Side-chain variation in a minibinder against a transcobalamin-like domain

The target is a transcobalamin-like C-terminal domain-containing protein from the fish clade Euteleosteomorpha, and the sequence used here may represent a single domain of it.

Target sequence: RNSSSLDYLCYTIICTLLTLAAFSPASNQYPINVLVMNNVQQTPNKTYSTYVVYRGILLGALKRLQDSDADFEFTYTEDFNYGPYLHSVNGLAGNNIAQTYWELLVKTTDGNITRPDVGIGCYIPNANDQIILRYTTW

Starting sequence of the 84-residue minibinder: MKKLKAVESFDTIEEFLEYLKEEGVFFDKEDLKELFKEYEAKLIKEEGSTPIFEDPIPVLKATRDGLPRLIYIAKFDGKYYVLE

In silico complex, binder last:
Amino acid sequence: RNSSSLDYLCYTIICTLLTLAAFSPASNQYPINVLVMNNVQQTPNKTYSTYVVYRGILLGALKRLQDSDADFEFTYTEDFNYGPYLHSVNGLAGNNIAQTYWELLVKTTDGNITRPDVGIGCYIPNANDQIILRYTTW
Amino acid sequence: MKKLKAVESFDTIEEFLEYLKEEGVFFDKEDLKELFKEYEAKLIKEEGSTPIFEDPIPVLKATRDGLPRLIYIAKFDGKYYVLE
Repeated sequence: RNSSSLDYLCYTIICTLLTLAAFSPASNQYPINVLVMNNVQQTPNKTYSTYVVYRGILLGALKRLQDSDADFEFTYTEDFNYGPYLHSVNGLAGNNIAQTYWELLVKTTDGNITRPDVGIGCYIPNANDQIILRYTTW
Repeated sequence: MKKLKAVESFDTIEEFLEYLKEEGVFFDKEDLKELFKEYEAKLIKEEGSTPIFEDPIPVLKATRDGLPRLIYIAKFDGKYYVLE
């Protein structure tokens, strides 16, 4: 009878823990913000909310955002010789004639803005990073 | 003014476009023709058989890490060049 009471207690604790885990749908989701800005035409900025999983790459988050109901689209190049290169956002493409491109910047929670040393195919965001896609000249 | 030496040269625009594509520089042929339409690089000197040009055209190259880098190209006397 004492072993039955311990089994019941363990069962109750395990069931409670599983129930709490089932009601925490974003426990492995790290929220990030995407800021799209056009530094060439000075059009209004747009922001979007999405997420990465643990060690998820930025490319996956951008694909998730594009597949959502958000007003966000992007294209990138795929080639055997290099990783994905961000080409267009919301129908606006980088252009070697106009000398424009999509710059990747990250604003971290401490307010610092940095330029990653990798592109969208390799960058692993931290929770609450603001990903900045800035259309600018070079 | 930037003065750079040729590291690659090509006799035809088709050969040049193929090289650029392999290096991750994306033009269609008409865009590249327009870029070079009224452009001719200035030959400064030759070091041995290697020409050195002034006023090269910067273009963005995709790299293995997925970040853009500037490289430089030129057209002179019917030939196309990659410079450094």

The site on the target is built mostly from loops, with Tyr101 contributed by a strand. In the starting complex, binder strand residues Pro58, Leu60 and Leu70 gather around target Trp138. The binder loop between those strands lies across target Tyr85 and Tyr101 and reaches Gly83 and the segment from Asp117 to Gly119. Binder Phe26, Phe27 and Leu35 meet target Thr77, Asn96 and Ile97, respectively.

All structures and outcomes here are computed rather than measured. Each trial edits the working design, the best-ranked sequence up to that point.

(1) The Glu22Gln variant is predicted to bind about as well as the working design. In the binder's first helix, Glu22 only grazes target Asn81, whereas Gln22 hydrogen-bonds through its backbone to target Tyr82. Such a bond does not require a side-chain amide, and the charge here seems to matter little. Glu22 is retained.

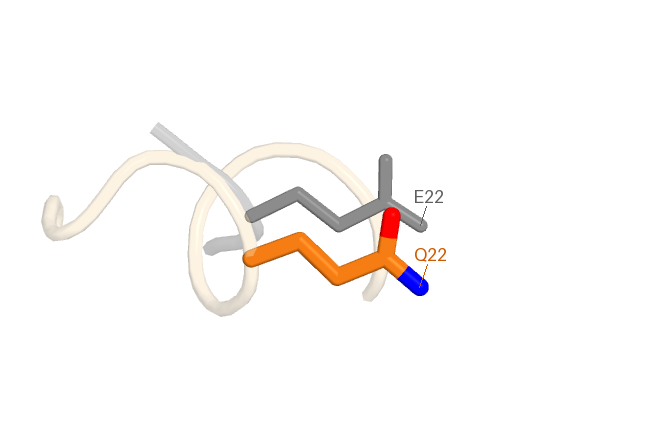
Glu22Gln, with the old side chain in gray and the new in orange; target residues, blue in the close-ups, are here too distant to be drawn. In every panel, a dashed line is a polar contact in that particular model; a bond that most other predictions lack is treated as absent in the text.

(2) Following Val59Glu, the modelled complex is less stable. Val59, in the binder's fourth strand, rests against target Asn96, but the variant cannot be placed reliably on the target. Exchanging a branched, strand-favoring residue for a charged one may disturb both the strand and its packing. The edit is discarded.

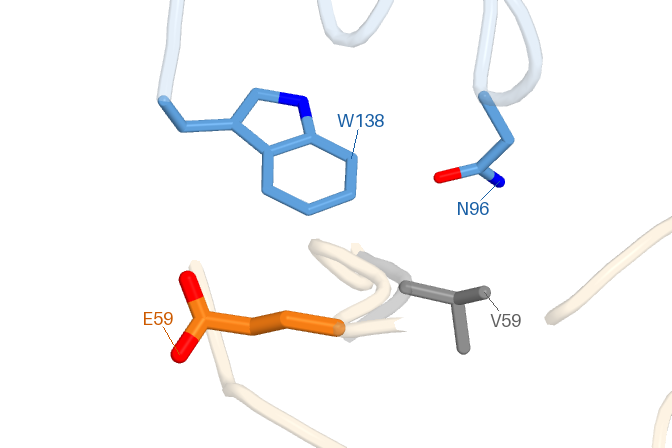
Val59Glu, overlaid on the earlier design's pose, with target Asn96 and Trp138.

(3) Against the working design, Leu60Gln is predicted to give a poorer binder. Leu60, on the same strand, packs against target Tyr101 and Trp138 while its backbone bonds to target Asn96. The variant's position is uncertain, though a polar amide is plausibly a poor substitute for hydrocarbon beside these aromatic rings. Leucine stays.

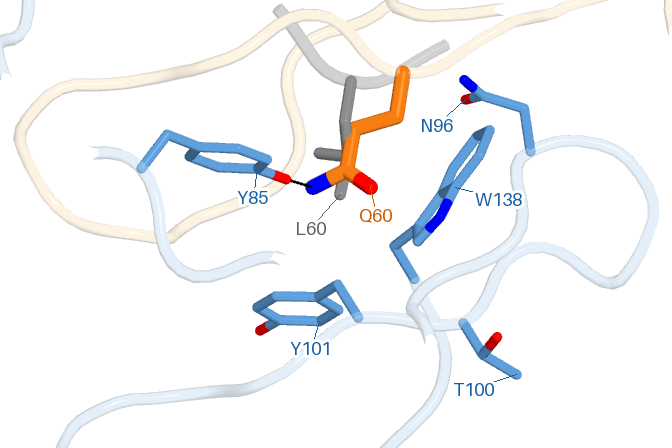
Leu60Gln among target Tyr85, Asn96, Thr100, Tyr101 and Trp138.

(4) Swapped into the working design, Leu60Phe impairs predicted binding. No dependable arrangement emerges to replace leucine's contacts with target Tyr101 and Trp138. Since phenylalanine is also nonpolar, hydrophobicity alone appears insufficient, and the rigid ring may have the wrong size or shape. The edit is not kept.

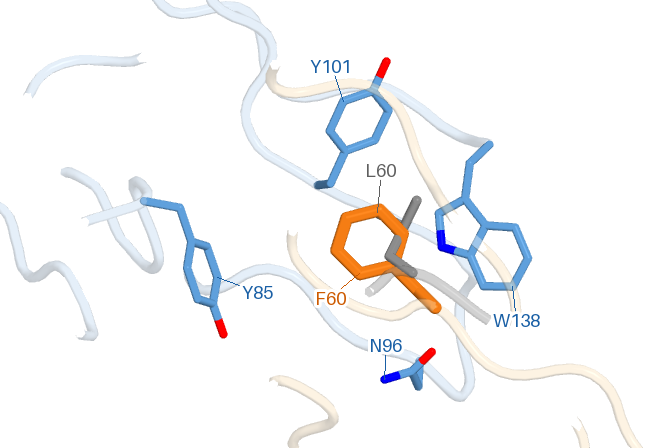
Leu60Phe with target Tyr85, Asn96, Tyr101 and Trp138.

(5) For the variant combining Pro58Thr, Thr63Phe and Leu67Trp, the result is a loss in predicted binding. Beforehand, binder Pro58 lies against target Trp138, and in the binder loop Thr63 skims target Tyr82 and Gly83 while Leu67 covers target Asp117 and Val118. The new contacts cannot be established. Losing the proline ring or crowding the loop with aromatics could each be responsible, and all three edits are dropped.

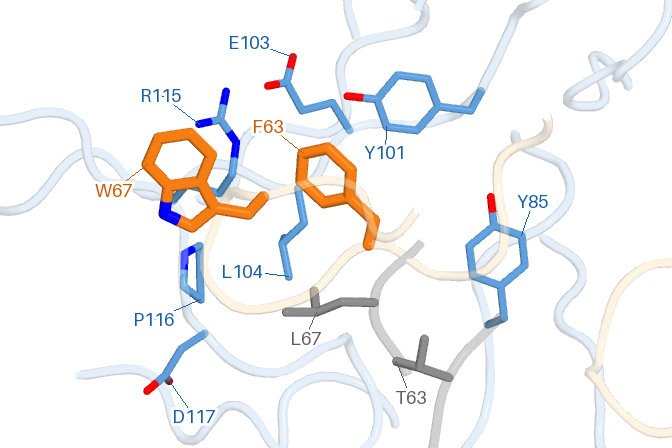
Thr63Phe and Leu67Trp, overlaid on the earlier design's pose, with target residues including Tyr85, Tyr101, Arg115 and Asp117.

(6) After Lys29Glu, the complex is computed to be less stable. Lys29, in the binder's second helix, has no persistent contact with the target, and the variant has no well-defined placement, so contacts do not explain the result. The charge reversal might act within the binder itself. Lys29 remains.

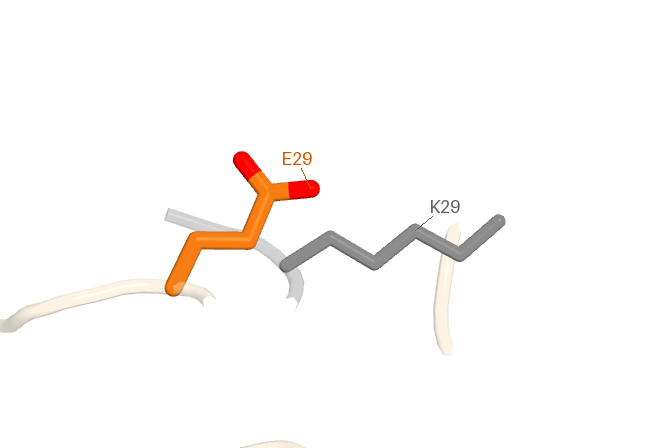
Lys29Glu, overlaid on the earlier design's pose, with no target residue near enough to be drawn.

(7) Asp31Glu is predicted to make the working design a better binder. In the second helix, Asp31 brushes target Ile97, and the longer Glu31 lightly touches target Asn96 as well. Elsewhere, binder Phe26 gains packing on target Asp79 and binder Glu34 on target Ile97, and the backbone of binder Pro58 bonds to target Gln99. Binder Val59 loses its packing and Leu60 its bond with target Asn96, while binder Leu67 leaves target Val118. The benefit may therefore reflect a resettling of the interface more than the added reach itself. Glu31 is carried forward.

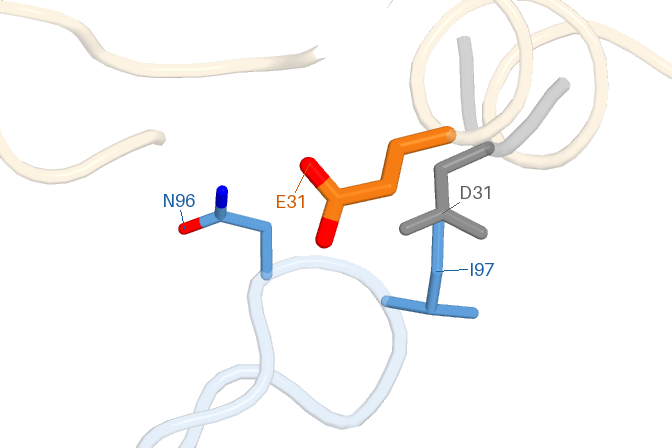
Asp31Glu beside target Asn96 and Ile97.

(8) Introduced together, Glu23Pro, Glu34Asp and Leu67Phe severely impair predicted binding. In the working design, the backbone of Glu23 bonds to target Tyr82, Glu34 leans on target Ile97, and Leu67 meets target Asp117. The variant finds no convincing orientation. Proline may distort the first helix, aspartate may fall short of its partner, and phenylalanine may fit poorly in the loop, but these effects cannot be separated. None of the edits is kept.

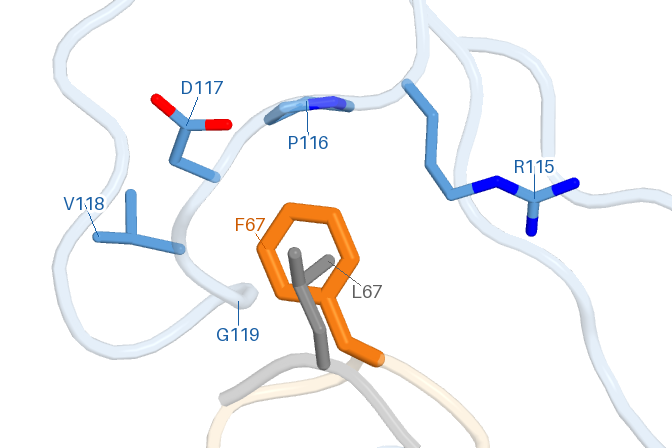
Leu67Phe beside the target segment from Arg115 to Gly119.

(9) For Phe27Val, Arg64Pro and Leu67Glu together, the result is a gain in predicted binding. Val27 keeps only a trace of the phenylalanine's contact with target Asn96, and Glu67 trades packing on target Asp117 for a glancing contact with target Arg115. Pro64 preserves the arginine's packing on target Tyr82 and adds a main-chain hydrogen bond with target Gly119. Binder Phe26 also gains target Tyr85, and binder Asp65 gains target Asp117. Proline may hold the loop in a suitable shape, although no single edit can be credited. All three enter the working design.

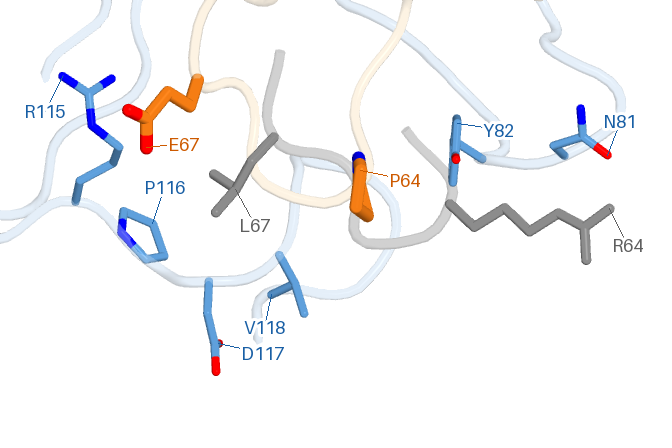
Arg64Pro and Leu67Glu with target Asn81, Tyr82 and Arg115 to Val118.

(10) Following Pro58Trp, the modelled complex is far less stable. The compact proline ring sits against target Trp138, whereas the tryptophan variant cannot be positioned with confidence. A bulky indole probably does not fit there, and removing proline may also alter the strand's geometry. Pro58 is retained.

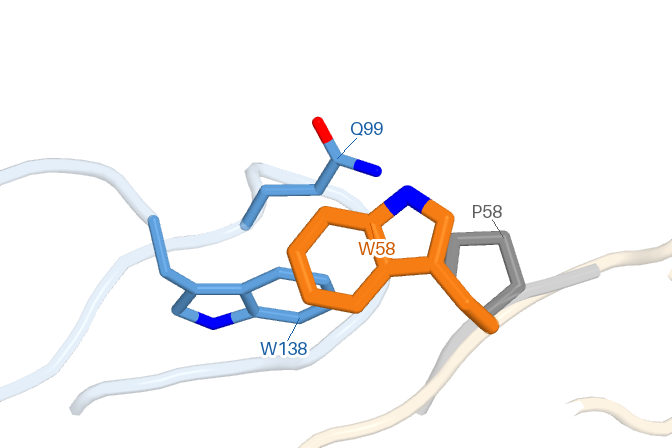
Pro58Trp, overlaid on the earlier design's pose, with target Gln99 and Trp138.

(11) Against the working design, Leu60Tyr is expected to give a much poorer binder. Leucine here again packs on target Tyr101 and Trp138, with its backbone bonded to target Asn96, while the tyrosine's contacts remain unresolved. Taken with the glutamine and phenylalanine variants, this suggests a space suited to a moderately sized aliphatic group. The edit is rejected.

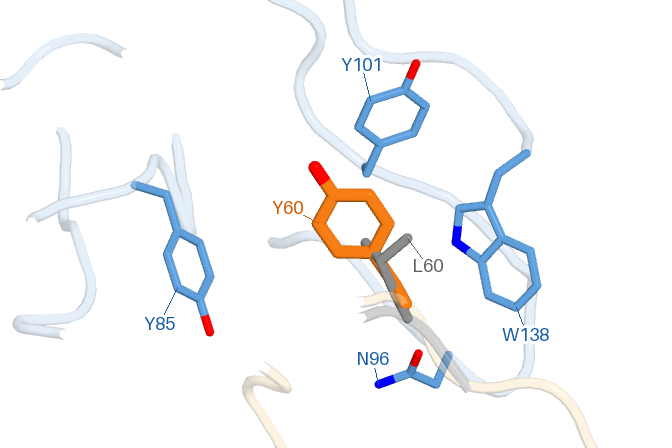
Leu60Tyr with target Tyr85, Asn96, Tyr101 and Trp138.

(12) Swapped into the working design, Glu67Leu boosts predicted binding. Glutamate scarcely reaches target Arg115, whereas the restored leucine packs on target Asp117 and Val118, plausibly covering nonpolar surface and removing repulsion between carboxylates. Binder Leu60 gains target Tyr85, and binder Ala62 gains target Tyr82. Binder Phe26 shifts to target His87, giving up target Asp79 and Tyr85 and a backbone bond to target Asn96. Leu67 is kept, and the gain in trial 9 now appears to come from Phe27Val, Arg64Pro or both.

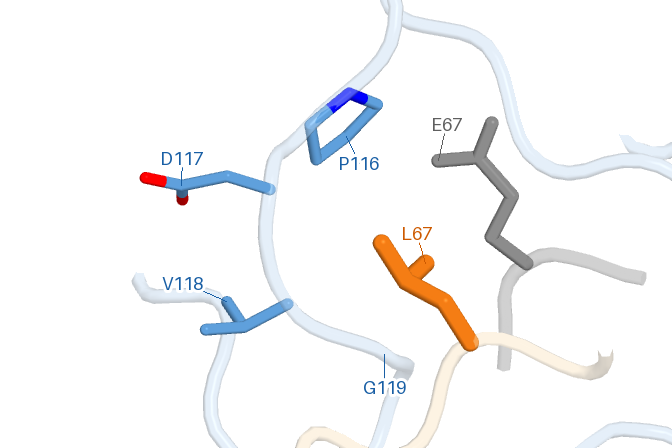
Glu67Leu, with the old binder overlaid on the new pose, beside target Pro116 to Gly119.

(13) For Glu23Arg, Glu31Ile and Asp65Ser together, the result is a large loss in predicted binding. Binder position 23 exchanges a faint contact with target Tyr82 for one with Asp79. Glu31, which by now hydrogen-bonds to target Asn96 and packs on target Ile97, gives way to a nonpolar side chain that merely grazes the latter. Ser65 packs on target Asp117 but lacks the aspartate's main-chain bond with target Gly119. Binder Thr63 also loses its main-chain bond with target Gly83, binder Ala62 leaves target Tyr82, and binder Phe26 moves from target His87 to Tyr85. The lost hydrogen bonds are a likely cause, though no edit is isolated. The set is discarded.

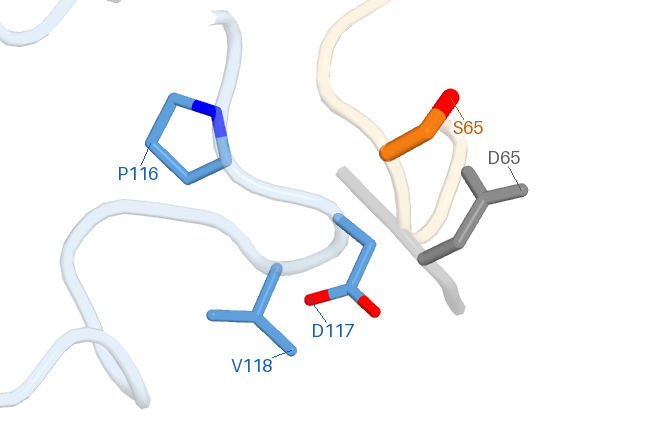
Asp65Ser, with the old binder overlaid on the new pose, beside target Pro116, Asp117 and Val118.

(14) After Glu38Lys, the complex is computed to be more stable. Glu38, in the second helix, makes no lasting target contact, and Lys38 only brushes target Ile97. Neighboring binder Tyr39, however, gains a hydrogen bond to the backbone of that isoleucine, and binder Phe26 returns from target His87 to Asp79 and Tyr85. The effect is probably indirect, perhaps through better seating of the helix end. Lys38 is carried forward.

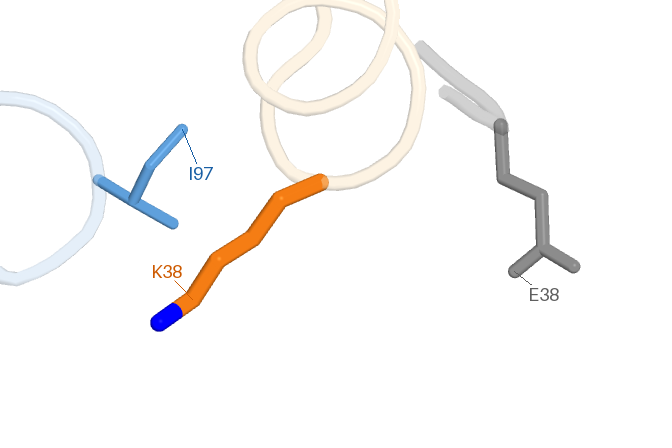
Glu38Lys, with the old binder overlaid on the new pose, beside target Ile97.

(15) Together, Glu23Ala, Asp65Leu and Leu67Glu are predicted to leave a poorer binder. Ala23, like the glutamate, hardly touches target Tyr82. Leu65 replaces the main-chain bond to target Gly119 with loose contacts along that segment, and Glu67 abandons target Asp117 and Val118 for a marginal approach to Arg115. The backbone bond of binder Glu22 moves from target Tyr82 to Asn81, binder Lys61 gains target Tyr82, and binder Phe26 swings back to target His87. Trial 12 implicates Glu67, although the other edits may contribute. The working design is unchanged.

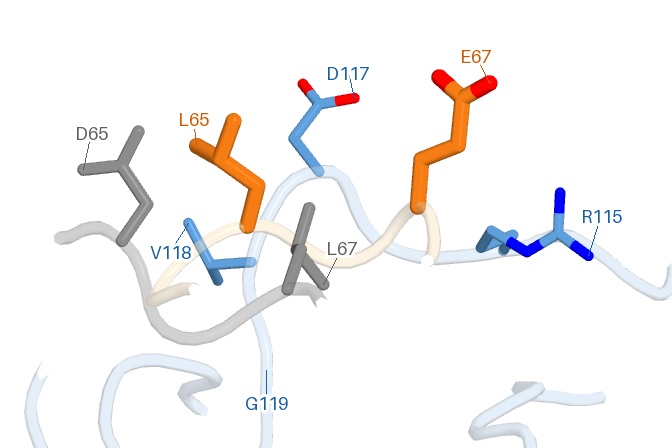
Leu67Glu and Asp65Leu, with the old binder overlaid on the new pose, beside target Arg115, Asp117, Val118 and Gly119.

(16) Placed in the working design, Leu70Pro greatly impairs predicted binding. Leu70, in the fifth strand, packs against target Trp138, while proline maintains no contact with the target. Lacking a backbone amide hydrogen, proline may also disrupt strand pairing. Leucine is retained.

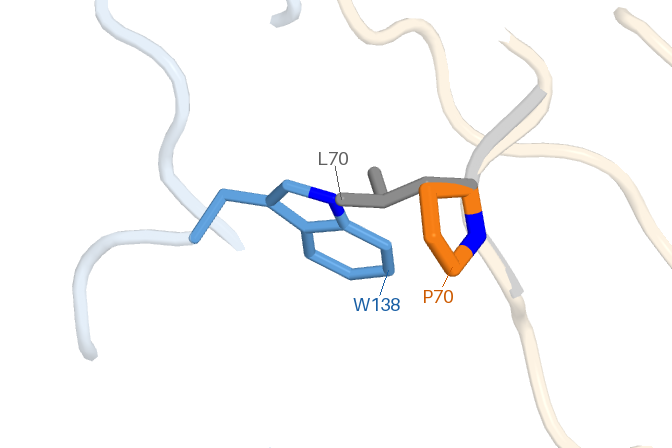
Leu70Pro with target Trp138.

The best design overall is that of trial 14, which carries Phe27Val, Asp31Glu, Glu38Lys and Arg64Pro. It ranks far above the start in predicted binding, and its interface is modelled with confidence.

Final sequence: MKKLKAVESFDTIEEFLEYLKEEGVFVDKEELKELFKKYEAKLIKEEGSTPIFEDPIPVLKATPDGLPRLIYIAKFDGKYYVLE

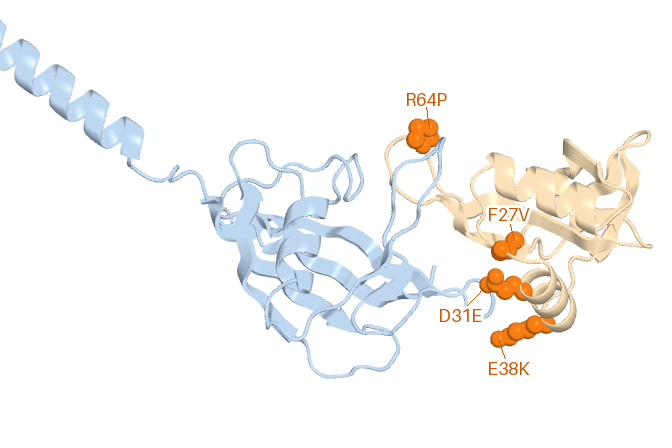
The whole final complex, with the target in pale blue, the binder in pale orange and the side chains that differ from the start as orange spheres.

For this target, the predictions favor compact nonpolar side chains against the site's aromatic residues. Binder Pro58, Leu60 and Leu70 surround target Trp138, and binder Ala62 and Pro68, neither varied here, cover the target's tyrosines. In the binder loop, the favored arrangement has leucine at 67 against target Asp117 and Val118, with main-chain bonds from binder Thr63 and Pro64 to target Gly83 and from binder Asp65 to target Gly119. The benefit of binder Pro64 is not separated from that of Val27. Binder Glu34, Leu35 and Tyr39 enclose target Ile97, with glutamate preferred at binder position 31 and lysine at 38, while binder Phe26 covers target Thr77, Asp79 and Tyr85.

The predictions disfavor glutamine or aromatic rings at binder position 60, tryptophan at 58, glutamate at 29, 59 or 67, and proline at 70. They also suggest caution in replacing binder Glu23 or Asp65, although that evidence comes only from combined edits.